# Side-chain changes in a minibinder against endonuclease YncB

The target was endonuclease YncB, a thermonuclease-family protein from Propionibacteriales.

Target sequence: MTAVAVVVGLLALAADRREGQRDTVVRVVDGDTVVVDDDDAQHRVRLLDVDTPETVAPGQPVQCLGPEASALLEQRLPVGAEVVLEFDEDRLDRYDRELAGVFDADDVLVNAEIARAGLGVAVVHTPNRRFYADVLEAQEEAERRERGRYSPSLACTPGPR

Starting binder sequence: QEVKIDEKLFKKRFKVAAKKAKKEIKALGLDKDLQRAIFKKYSEVFRQQFIYEMAAEQAAAAQ

The predicted pose of the binder on its target:
Amino acid sequence: MTAVAVVVGLLALAADRREGQRDTVVRVVDGDTVVVDDDDAQHRVRLLDVDTPETVAPGQPVQCLGPEASALLEQRLPVGAEVVLEFDEDRLDRYDRELAGVFDADDVLVNAEIARAGLGVAVVHTPNRRFYADVLEAQEEAERRERGRYSPSLACTPGPR
Amino acid sequence: QEVKIDEKLFKKRFKVAAKKAKKEIKALGLDKDLQRAIFKKYSEVFRQQFIYEMAAEQAAAAQ
């Protein structure tokens, strides 16, 4: 076995370790952040190409639709649920969160479902845009169906976009 | 420290707040399962906040 064959084998193993594996949901942090367990460690995962309102501490003004986005993510990714992560060019952000598309047990891209409910907006943080088209299409459906931030009866003022 | 409140008044006020929350959640145009999940999350937070607010009102009245 040559040194080249060993290096290629190691690179192939590194490239595939997290992609496509089934992780288990530990908890939802907020509307676009979840903690998962891959049987070795827990990872904080930031959902790619979608942005949700920030959740605030009790006793402070609640951001419009923040708790709703968190509730959707908790419903889709309950504790113990299996997920599959797919990554993009930048694997981590500056806070060491994994940046991923999160697929539930039905192979549904949860990133897009947040936007489909009108509870998040499609964003690009260059170079990562792998799921942007899917999230944008879901956002456009929410707009047509007047869901969440697009509801004419919304009692609060959503942020820009 | 244990907080004691008028349970009858709590149930009445909480029922009014719950009706308002349901109306606001329904306005989001989301499916029923998601509406229930959102309401459950708000109910958990609202129950504790209501207990604290009622206890504060009772303490202020008693001086």

All structures and binding effects described here were predicted by computation, and none was measured.

## M54Q

The first change put glutamine in place of M54, a residue in binder helix 2 with no lasting target contact. One would expect the M54Q variant to bind much more tightly than the starting design, and it became the parent.

Q54 made no lasting contact either. Nearby, however, binder Q49 gained a hydrogen bond to the backbone of target G59, and binder Y52 settled against the same glycine. The benefit may therefore have been indirect, arising from how this end of the helix met the target loop.

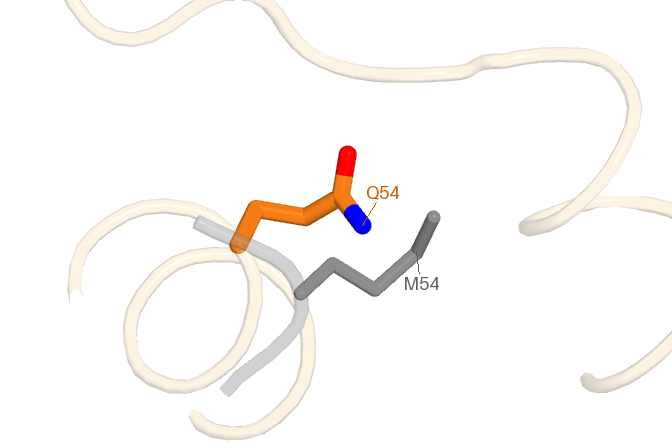
M54Q, with the old binder laid onto the new pose, the old side chain gray and the new one orange; target residues, blue in other close-ups, are too distant to appear. The close-ups each come from a single predicted structure, whose polar contacts are dashed; the description keeps to bonds found in a majority of the models.

## D33K

Binder D33, in helix 2, hydrogen-bonded through its backbone to target Q75. The predicted binding verdict for D33K was essentially steady, and the parent was retained.

K33 kept that bond and also rested against Q75. A backbone bond needs no particular side chain, which probably explains why reversing the charge mattered so little.

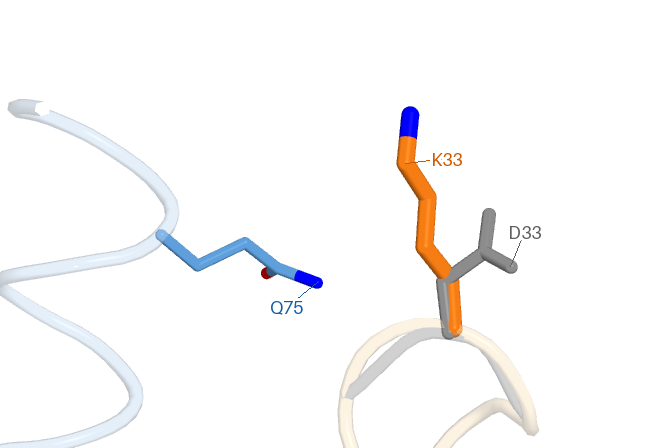
D33K beside target Q75.

## R47K

R47K exchanged one positive residue for another at a helix 2 position with no persistent target contact. The variant's predicted affinity rose above the parent's, and M54Q/R47K became the new parent.

K47 likewise did not engage the target, and binder A37 lost its packing against target Q75. These contacts did not explain the gain.

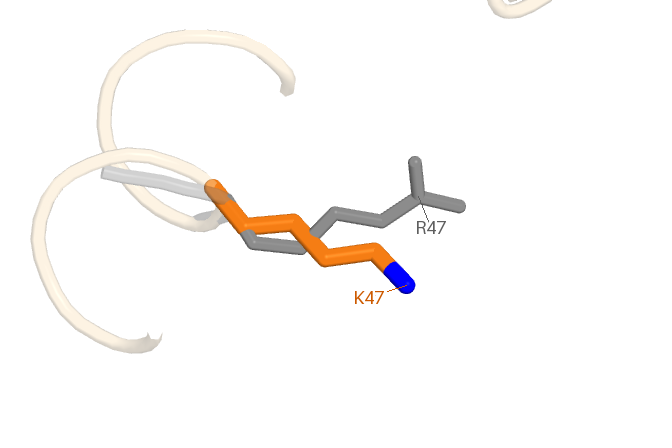
R47K, with no target residue near enough to be drawn.

## Y52N

Binder Y52, in helix 2, lay against target loop residues P58 and G59. One would expect the Y52N variant to bind far more weakly than the parent, and it was set aside.

N52 had no stable target contact, and the bond from binder Q49 to target G59 disappeared, although binder L28 gained contact with target L65. Aromatic rings pack well against proline and exposed backbone, and asparagine was probably too small and polar to substitute.

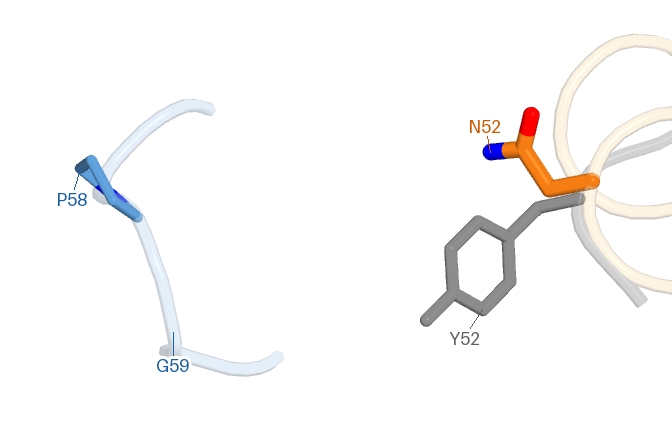
Y52N with target P58 and G59.

## A37M

Binder A37, in helix 2, only grazed target A71 and Q75. For A37M, the verdict was sharply worsened predicted binding, so the parent stayed.

The variant could not be placed reliably on the target, leaving its contacts unknown. Methionine may have needed more room than the facing target helix allowed.

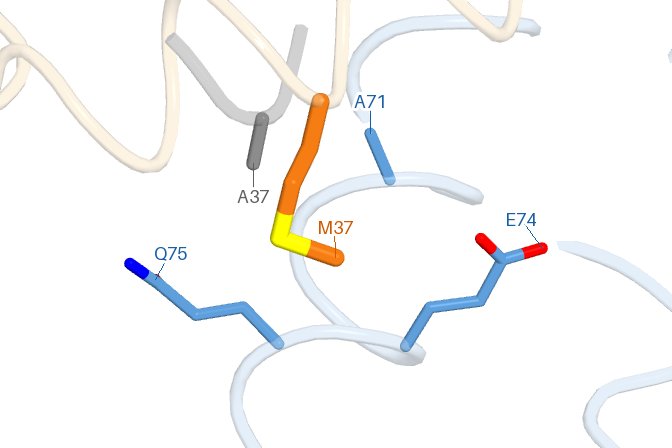
A37M with target A71, E74 and Q75.

## K41R

Binder K41, in helix 2, packed against target P67 and A71 and formed a salt bridge with target E74. The K41R variant's computed affinity sank far below the parent's, and lysine was kept.

No dependable model of the complex emerged. Since arginine preserved the positive charge, charge alone was apparently insufficient. Its broad guanidinium group may have fitted poorly where the slimmer lysine lay.

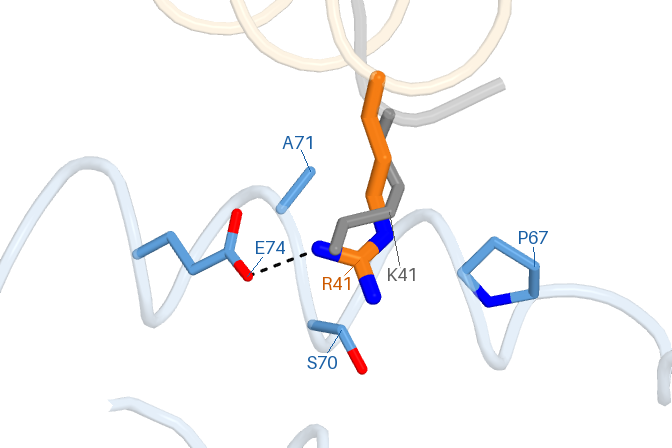
K41R with target P67, S70, A71 and E74.

## L28A

Binder L28, in helix 1, rested against target G148, and their backbones shared a hydrogen bond. One would expect L28A to weaken binding greatly relative to the parent, and it was not carried forward.

The variant's position on the target was uncertain. Alanine can make the same backbone bond, so the loss probably reflected the missing nonpolar bulk of leucine.

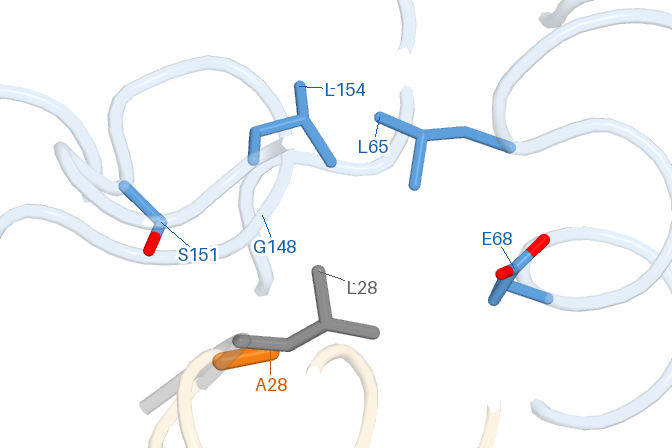
L28A with target L65, E68, G148, S151 and L154.

## A37T

A37T placed threonine where the binder's alanine had lightly brushed target A71 and Q75. The computed verdict was much worse binding, and alanine remained.

T37 packed against target A71 and binder L28 reached target L65, but the backbone bond from binder D33 to target Q75 was lost. Together with A37M, this suggested that a small residue here let the two helices sit close together.

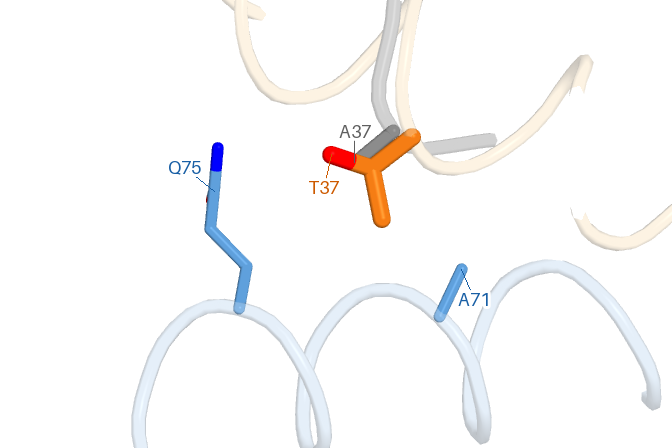
A37T with target A71 and Q75.

## K41Q

K41Q replaced the binder lysine that lay along target P67 and A71 and paired with target E74. Predicted affinity fell far below that of the parent, which was retained.

The bound arrangement could not be assigned with confidence. Neutral glutamine cannot form a salt bridge, and since arginine had also fared badly, the site seemed to need both the charge and the shape of lysine.

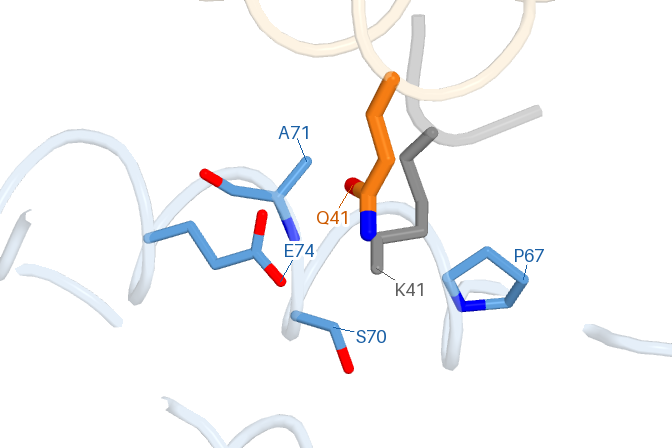
K41Q with target P67, S70, A71 and E74.

## L28N

L28N altered the binder leucine that met target G148 through packing and a backbone hydrogen bond. One would expect this variant to hold the target far less tightly than the parent, and it was dropped.

As with alanine, no trustworthy placement was found. Both replacements were smaller and less hydrophobic than leucine, consistent with a need for a substantial nonpolar side chain.

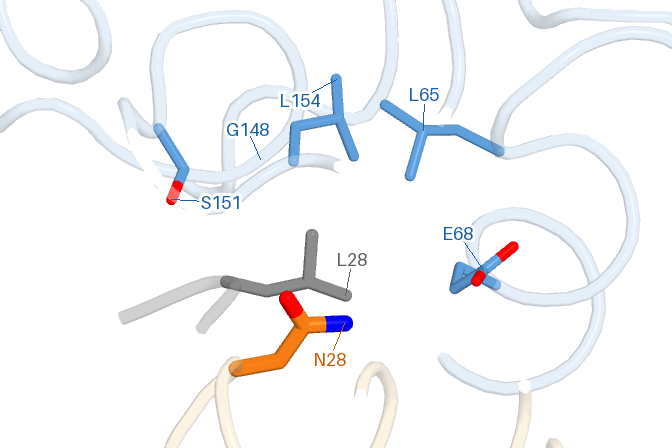
L28N with target L65, E68, G148, S151 and L154.

## G29S

Binder G29, in the loop between the helices, made only glancing contact with target R147. The verdict on G29S was a large decline in predicted binding, and glycine stayed.

S29 packed against target R147, and binder L28 gained contact with target L65, so the contacts did not account for the loss. Glycine adopts backbone angles that strain other residues, and the turn may have depended on that freedom.

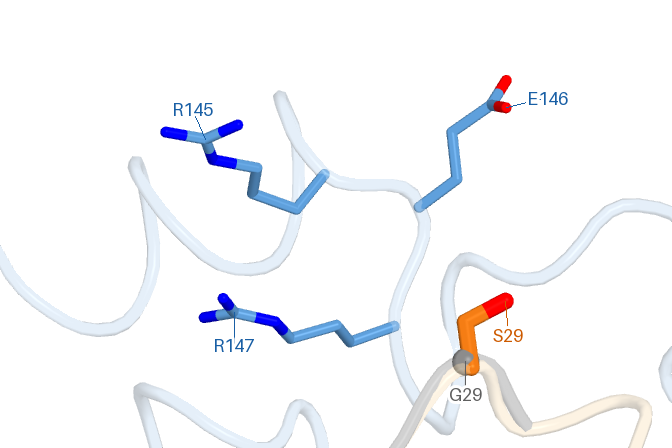
G29S with target R145, E146 and R147.

## Y52A

Y52A substituted alanine for the binder tyrosine that covered target P58 and G59. The variant's modelled affinity dropped far beneath the parent's, and tyrosine was kept.

A52 made no lasting contact, and binder Q49 again lost its bond to target G59. Binder E44 no longer lay near the like-charged target E74, but any relief was evidently insufficient. Both replacements of Y52 suggested that the ring helped hold Q49 against the target loop.

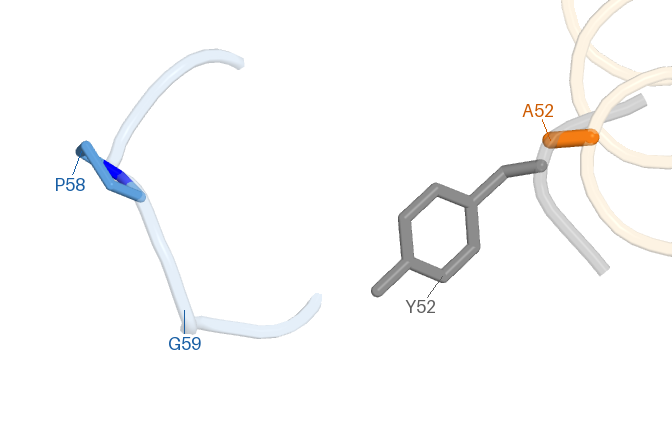
Y52A with target P58 and G59.

## Y42R

Binder Y42, in helix 2, had touched target P67 and hydrogen-bonded to target E68 in the starting design, but had no steady contact in the parent. One would expect the Y42R variant to bind far more tightly, and M54Q/R47K/Y42R became the parent.

R42 formed a salt bridge with target E68, probably turning an underused position into a productive charge pair. Binder L28 also gained packing against target L65, although that contact had appeared in poorer variants too.

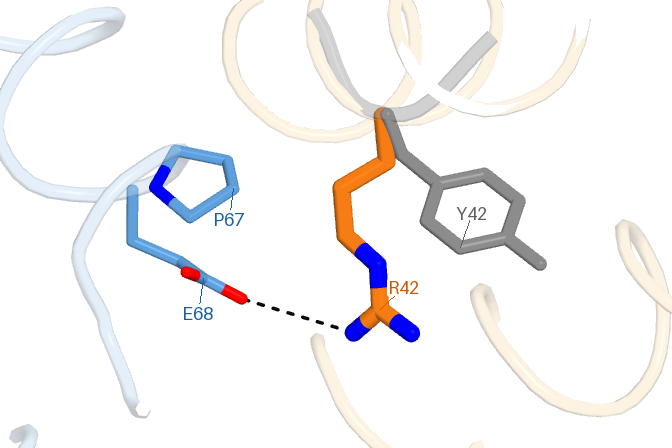
Y42R with target P67 and E68.

## L30R

Binder L30, in the connecting loop, nestled against target A117 and R147. For L30R, the computed verdict was severely worsened binding, and the parent stood.

The variant had no reliable bound arrangement. Arginine probably sacrificed hydrophobic packing while bringing a positive charge close to that of target R147.

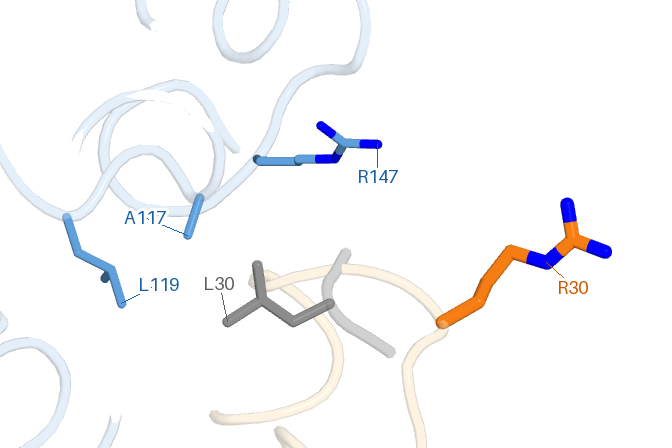
L30R laid onto the earlier design's pose, with target A117, L119 and R147.

## A27G

Binder A27, in helix 1, hydrogen-bonded through its backbone to target S151 and leaned on target S153. The A27G variant's predicted affinity stayed about level with the parent's, and the change was not adopted.

G27 made backbone hydrogen bonds to both serines. The added bond may have offset the lost methyl packing.

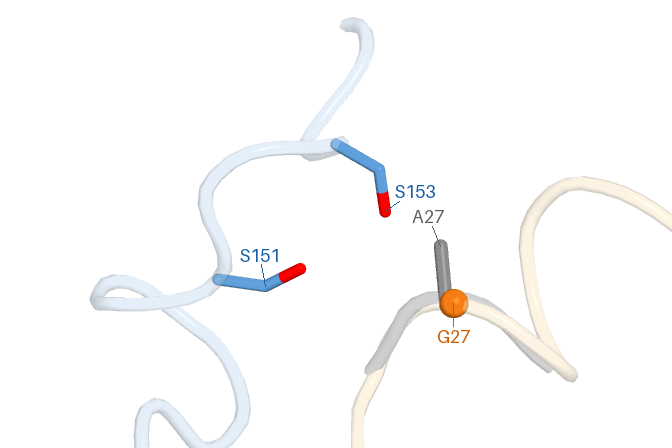
A27G with target S151 and S153.

## Q49D

Binder Q49, in helix 2, packed against target P58 and hydrogen-bonded to the backbone of target G59 and Q60. One would expect the Q49D variant to bind much more weakly than the parent, so glutamine was retained.

D49 had no persistent target contact. Aspartate is shorter and lacks the amide hydrogens of glutamine, so it probably could neither reach the loop well nor donate bonds to it.

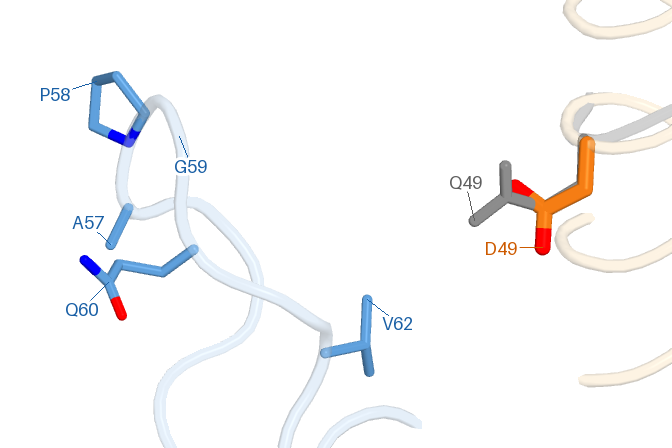
Q49D with target A57, P58, G59, Q60 and V62.

## Y42R/R47K/M54Q and the target's preferences

The best design overall carried Y42R/R47K/M54Q. It was predicted to bind far better than the starting design, with a confidently modelled interface.

Final binder sequence: QEVKIDEKLFKKRFKVAAKKAKKEIKALGLDKDLQRAIFKKRSEVFKQQFIYEQAAEQAAAAQ

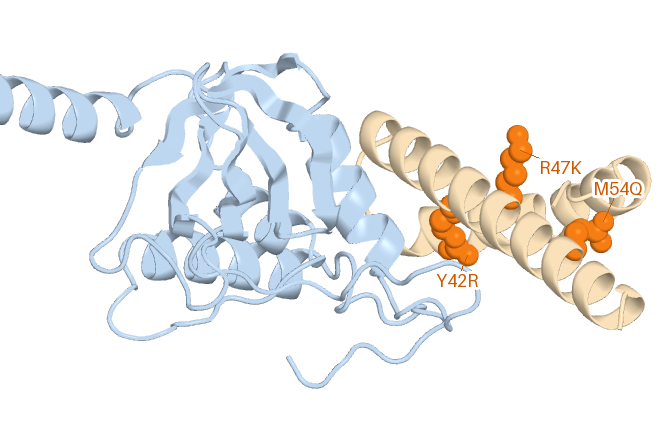
The whole final complex, with the target pale blue, the binder pale orange and the side chains changed by Y42R/R47K/M54Q as orange spheres.

The predictions favored a binder that engaged three regions. Along the target helix, they favored lysine at binder position 41 and arginine at 42, paired with target E74 and E68 respectively, and a small alanine at binder position 37. Binder L34, I38 and V45 added nonpolar packing there but were never varied. At the target loop from P58 to Q60, they favored a hydrogen-bonding glutamine at binder position 49 and a tyrosine ring at 52. Near target A117, R147 and G148, they favored leucines at binder positions 28 and 30 with glycine between them.

Away from direct contact, the predictions preferred binder K47 and Q54, while A27G and D33K made little difference. The binder changes they disfavored were added bulk at 29 or 37, shorter side chains at 28, 49 or 52, a positive charge at 30, and replacement of K41, even by arginine.